Shaping a minibinder against Protein takeout

A lone tryptophan sat among the many leucines, isoleucines and phenylalanines of our site, a largely hydrophobic surface on Protein takeout from the aphid subfamily Aphidinae. Every structure and binding effect we will discuss was computed, and none was measured.

The target sequence was: MSIESEAQKPIILQGLYEMNGQILILPIVGNGRCKINLEDFKLTGILQMTQLLKNGSIFLEIQDLSWKFTTSRINIKFDNLFNGNKVLGNHMNNFLNENWRELFDEMQSGFEQALSSTFIGIIQQFLNQVPLKQIFND

The starting binder, 68 residues with two helices, was: DRELQEKIRRRAEEFIREFREARGDGERQMRVIRQFMLDIVIIIALHNLREIAREIFEIVYRLAFGKQ

Folding the sequences together gives this model.
Amino acid sequence: MSIESEAQKPIILQGLYEMNGQILILPIVGNGRCKINLEDFKLTGILQMTQLLKNGSIFLEIQDLSWKFTTSRINIKFDNLFNGNKVLGNHMNNFLNENWRELFDEMQSGFEQALSSTFIGIIQQFLNQVPLKQIFND
Amino acid sequence: DRELQEKIRRRAEEFIREFREARGDGERQMRVIRQFMLDIVIIIALHNLREIAREIFEIVYRLAFGKQ
Repeated sequence: MSIESEAQKPIILQGLYEMNGQILILPIVGNGRCKINLEDFKLTGILQMTQLLKNGSIFLEIQDLSWKFTTSRINIKFDNLFNGNKVLGNHMNNFLNENWRELFDEMQSGFEQALSSTFIGIIQQFLNQVPLKQIFND
Repeated sequence: DRELQEKIRRRAEEFIREFREARGDGERQMRVIRQFMLDIVIIIALHNLREIAREIFEIVYRLAFGKQ
């Protein structure tokens, strides 16, 4: 059984960040708000299941979850980078937005893996409580 | 992480109620499933925003120095 989903609304992540680190000889310091927008976010998942007989009823057991998500653009803004130095802060934010694709590519597999583990656990708990007939019954 | 687990648990309880309320309406049940999946993605991403920010700057390091 396969489930495919497509979301057409942007995903907006806003919150607080704190960074006190270093890239080579350049200190990366910042503390404030950040915003990360994913445009045209699309989620595609393929959930593979088998049937398992338990106590006279057939239940679904998850075998695999293949996950893909795509986005057409990521917009990134970190406020108050470099203790409010606008020149350095603007350059860093510009660099992030100019390289958004590389950022997405580097982060995608790790995020997908974390999401798959979480979804499998949650979905399996639900499927363990509801027999197959009840899921598709009108 | 107790806070994340609680947020996910609360959303899952709502999902169960929504799914049961849609019994007999397969199209509505599929919409409930899709929205649940999207909501969990958002909950996890927002909860991990600080780690996401840290990873972004680690990637900037690799891009700036062109390392393999």

Its second helix made most of the contacts, while the first rested against target I122, F126 and I135. Each candidate was built on, and compared with, the best design so far, which we will call the baseline.

We began with binder replacement V41R, and the predicted call was that binding went sharply down. The valine had lain against target F111 and L115, and with arginine the binder could not be reliably placed. A long, charged side chain probably had no home among such oily neighbours.

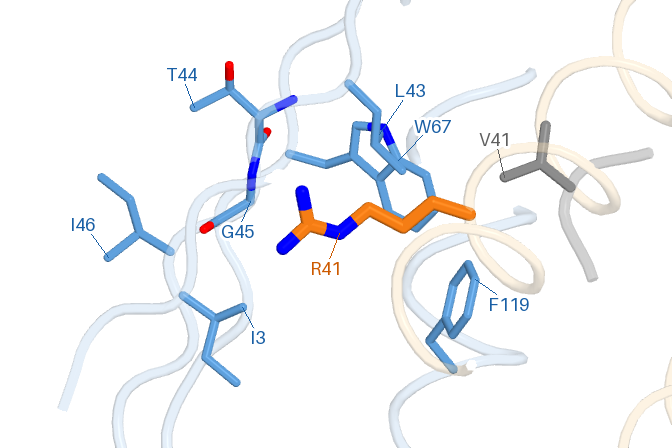
V41R is laid onto the earlier design's pose near target L43, W67 and F119, with the old side chain gray, the new one orange and target residues blue. Throughout, dashed lines are the polar contacts of just the one model drawn; a bond that most other predictions lack is treated as absent in the text.

In silico, R23G lowered affinity. This binder loop arginine had only grazed target N137, and glycine made no lasting contact. Binder F15 also left target F126, so the flexible glycine may have loosened the link between the helices.

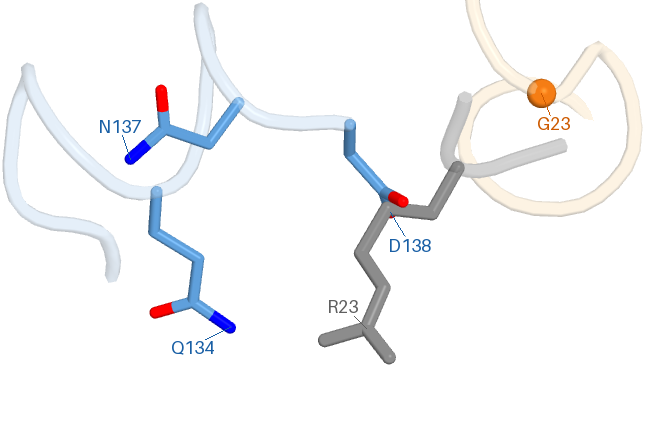
R23G is shown with target Q134, N137 and D138.

For Y61N, predicted binding improved greatly, and this became the baseline. Near the end of the binder's second helix, tyrosine had touched target I23 and L24, whereas asparagine touched only I23. Less packing hardly explained a gain, but the position may have preferred a small polar group to a bulky ring.

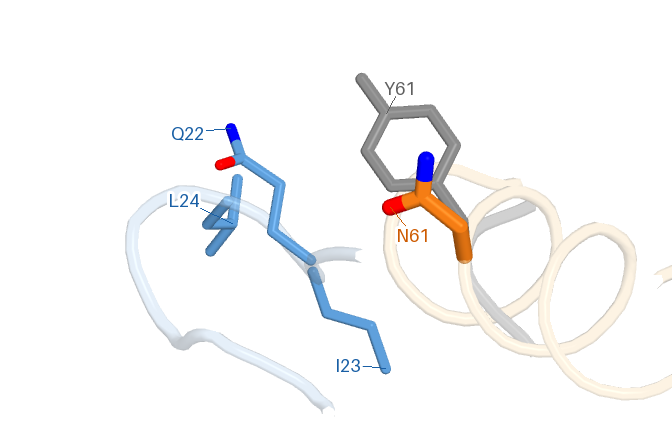
Y61N is shown with target Q22, I23 and L24.

I40F was a predicted loss for binding. In the second helix, isoleucine had met target F119, and phenylalanine also reached W67, L115 and T118. However, binder I33 and R34 lost contacts with target I3, E4 and S5, including a backbone hydrogen bond. In this background, the ring may have gained its partners by shifting the helix.

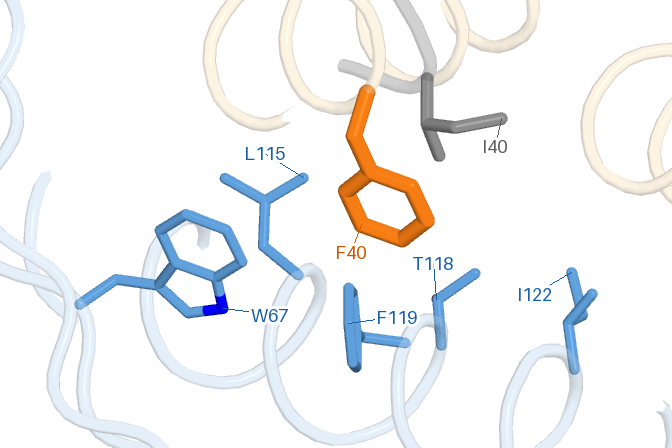
I40F appears among target W67, L115, T118 and F119.

Where M30F/R62L was made, modelled affinity fell steeply, and no dependable complex emerged. Binder M30 had merely brushed target I3, while R62 had formed a salt bridge with target E106. Leucine could not supply that charge, which made it a plausible cause, though neither replacement was tested alone.

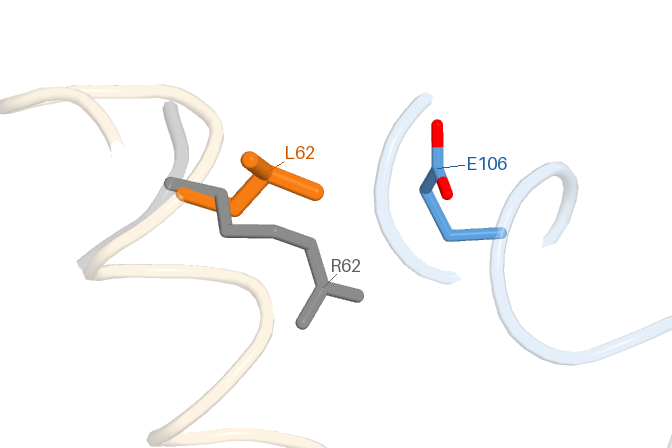
R62L appears beside target E106.

The computed call for I59V was that binding dropped a long way. Valine, one carbon smaller, kept the same target partners, L103, E106 and M107, so the local contacts offered no explanation. Farther along the helix, binder I33 and R34 again lost contacts with the target strand from I3 to S5.

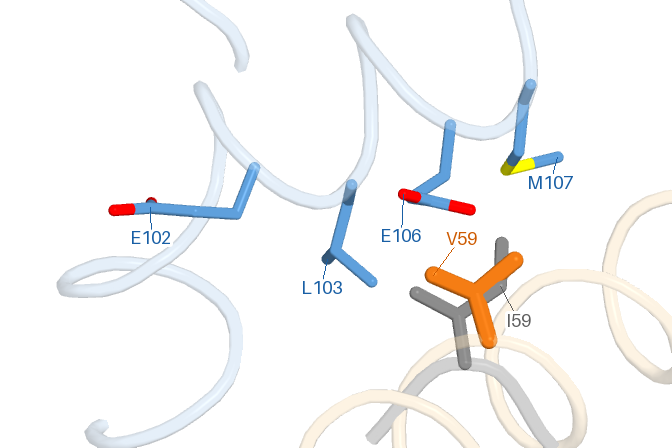
I59V is drawn with target L103, E106 and M107.

In silico, I16M reduced affinity. On the binder's first helix, both side chains leaned on target F126, and the same distant strand contacts disappeared. A subtle change in seating was possible, but the cause remained unclear.

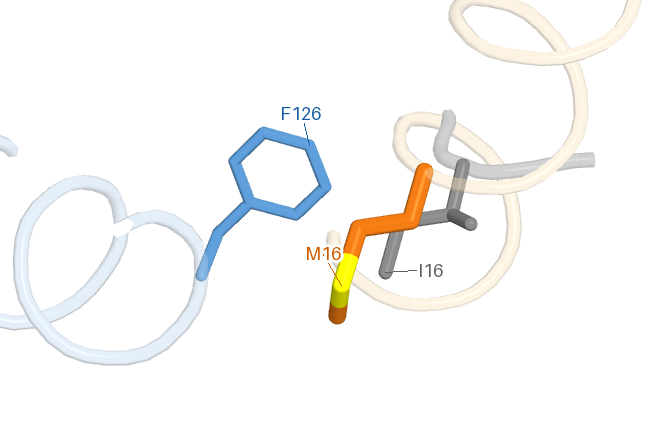
I16M is drawn beside target F126.

For I59V/F65H, predicted binding improved, and both replacements entered the baseline. Binder V59 kept the isoleucine's partners, and H65 touched target L24 as phenylalanine had. Nearby, binder N61 gained a hydrogen bond to the backbone of L24, and binder A64 settled against that leucine. Because I59V alone had hurt the same baseline, the gain pointed to F65H, whose smaller, more polar ring perhaps let the helix end sit closer.

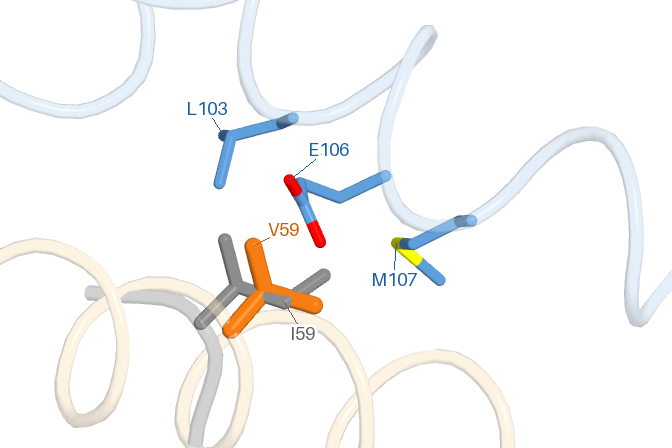
I59V is seen against target L103, E106 and M107.

N61F was a large predicted loss. Phenylalanine still met target I23 but could not make the hydrogen bond to target L24, and binder A64 lost its contact there too. Like the original tyrosine, it seemed poorly suited to a spot where the target offered a polar backbone group.

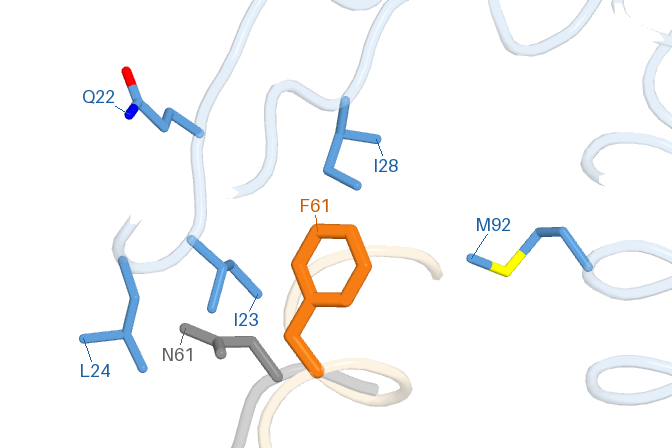
N61F is seen with target I23, L24, I28 and M92.

Where I16M/A53Q was made, modelled affinity was roughly preserved, and the baseline stood. Binder M16 stayed on target F126. In the second helix, alanine had touched only target F78, while glutamine added Y17, C34 and a hydrogen bond to the backbone of target L16. Binder L49 lost C34, however, so gains and costs may have cancelled.

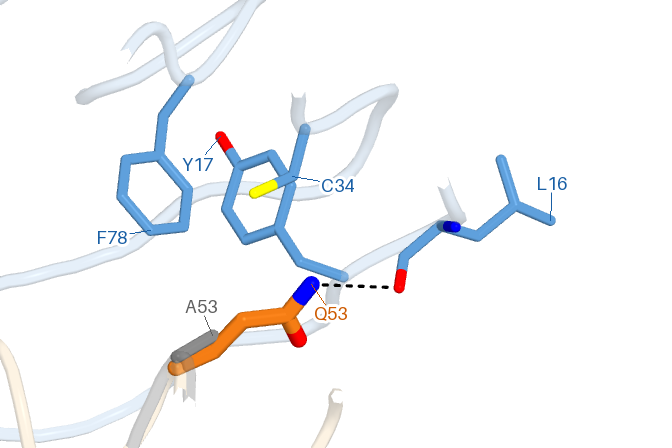
A53Q is shown among target L16, Y17, C34 and F78.

The predicted call for I16M/R23E was essentially flat, and neither replacement was kept. Methionine again held target F126, while glutamate gave up the arginine's contact with target D138. That loop contact appeared dispensable, at least in this pairing.

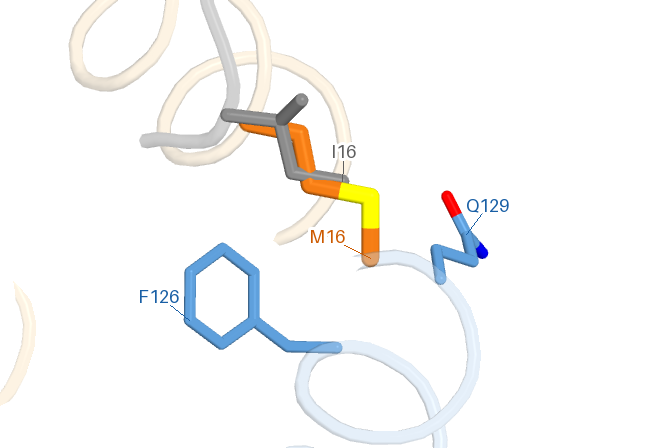
I16M is shown near target F126 and Q129.

In silico, E55A/N61L lowered affinity. Binder position 55 skimmed target M107 before and after. Leucine retained target I23, but the hydrogen bond to target L24 vanished, as did binder A64's contact with it. Since leucine is close to asparagine in size, this suggested that polarity mattered, although E55A could have contributed.

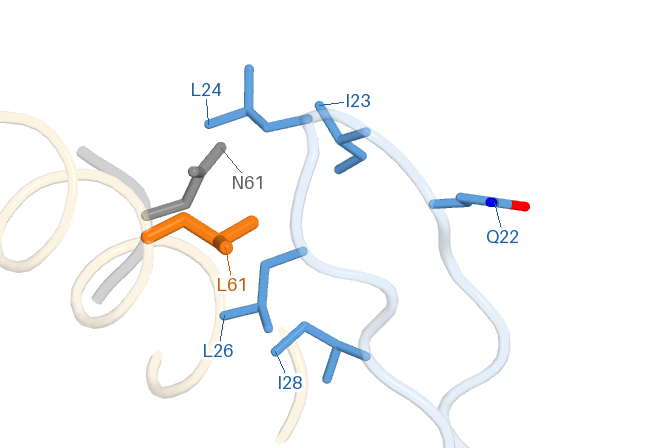
N61L appears with target I23, L24, L26 and I28.

For L38F/R54E/F57V/V59P, predicted binding weakened greatly against the baseline. Binder F38 traded target S5 for I11, and binder E54 left target M19 for a glancing contact with the like-charged E18. Shrinking binder F57 to valine kept target M19 and I28 but surrendered F78, L81, M92 and L96. Binder P59 lost target L103, and proline also tends to break helices. The vacated hydrophobic patch and the proline were likely suspects, though their shares could not be separated.

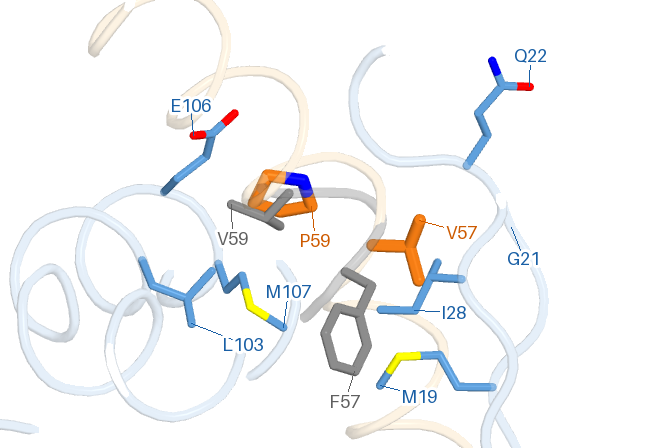
F57V and V59P appear with target M19, I28, L103, E106 and M107.

I8L/F19M/I40F/I44Y was a predicted gain, and all four joined the baseline. On the binder's first helix, L8 kept target I122, and M19 reached target I135 and F136, where phenylalanine had held no stable contact. On the second, F40 extended from target F119 to L115, T118 and I122, while Y44 added target F111 and A114 to L115 and T118. Broader hydrophobic coverage probably helped, but no single replacement could claim the credit. I40F alone had been unfavourable earlier, so its value may have depended on its neighbours.

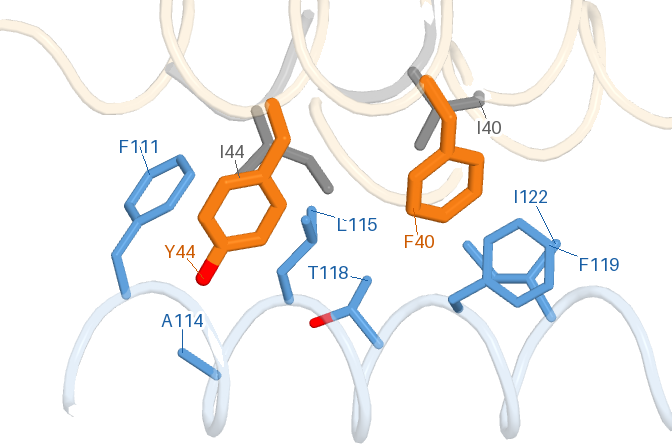
I44Y and I40F are drawn with target F111, A114, L115, T118, F119 and I122.

Where A53K/E55D was made, computed affinity declined. Like glutamine before it, lysine reached beyond target F78 to Y17, C34 and the L16 backbone, while aspartate met target M107 more firmly than glutamate had. Yet binder L49, R50 and R54 lost target G15, L16 and M19, respectively. The long, positive side chain may have displaced its own neighbours.

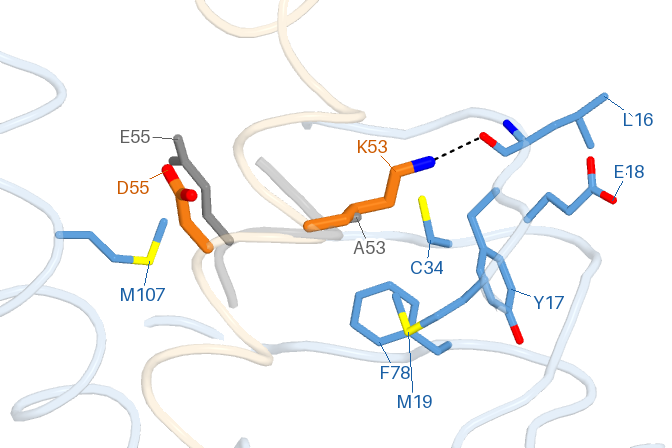
A53K and E55D are drawn with target L16, Y17, C34, F78 and M107.

The call for A53P/V59I was that predicted binding went down. Proline added target Y17 to F78, and isoleucine kept the valine's partners, while binder R50 lost target L16. A proline in mid-helix plausibly strained the backbone, though this pair did not isolate its effect.

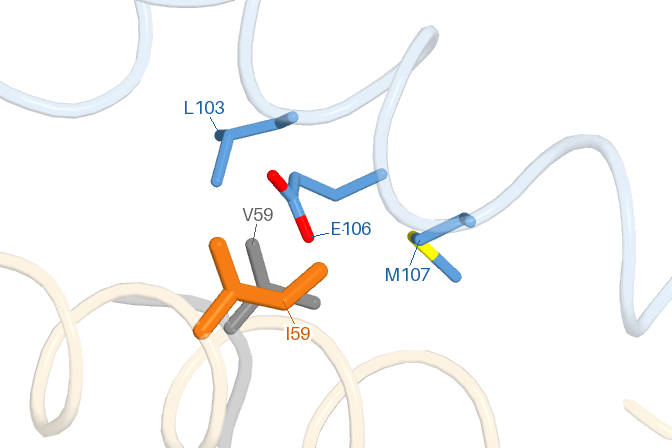
V59I is seen beside target L103, E106 and M107.

In silico, D25A/V60A left affinity about the same, and the baseline stayed. Binder loop position 25 hardly met target N137 in either form. Binder V60 had rested on target I23 and F95, whereas alanine only brushed those residues, L96 and L103. The lighter packing seemed tolerable in this pair.

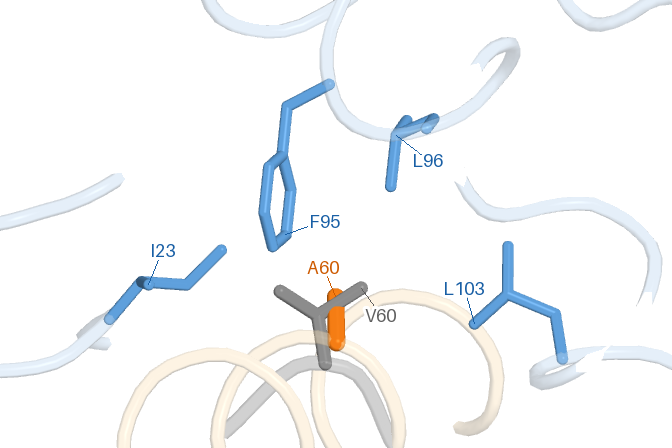
V60A is seen with target I23, F95, L96 and L103.

The best design overall therefore carried I8L/F19M/I40F/I44Y/I59V/Y61N/F65H. It was predicted to bind far better than the start, with a confidently modelled interface.

Its sequence was: DRELQEKLRRRAEEFIREMREARGDGERQMRVIRQFMLDFVIIYALHNLREIAREIFEVVNRLAHGKQ

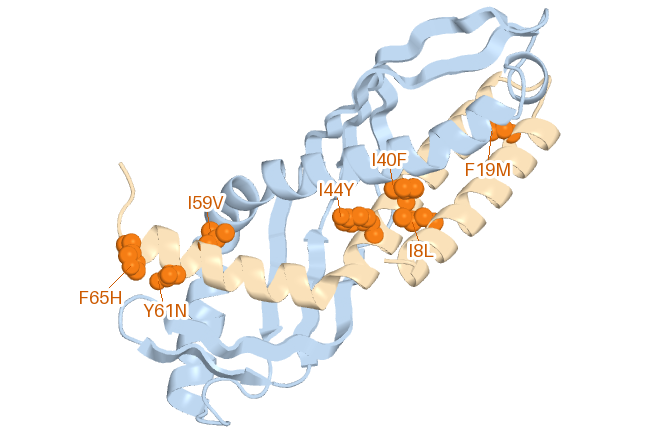
The whole final complex shows the target in pale blue and the binder in pale orange, with side chains that differ from the start as orange spheres.

So what did this target want? The predictions favoured a long hydrophobic face on the binder's second helix. That meant a compact, uncharged V41, finally against target W67 and F69, and a large aromatic F57 spanning target M19, I28, F78, M92 and L96. As a set, they favoured aromatic binder F40 and Y44 along target F111 to I122, together with L8 and M19 on the first helix. At the binder's far end they preferred polarity, with N61 bonding to the backbone of target L24 and H65 alongside.

On the binder, the predictions argued against arginine at 41, glycine at 23 and bulky hydrophobic residues at 61. Less certainly, they discouraged prolines in the second helix, shrinking F57 and removing R62, and they gave no reason to enlarge A53. Extra contacts at one position were often offset elsewhere, so they favoured judging each replacement across the whole interface.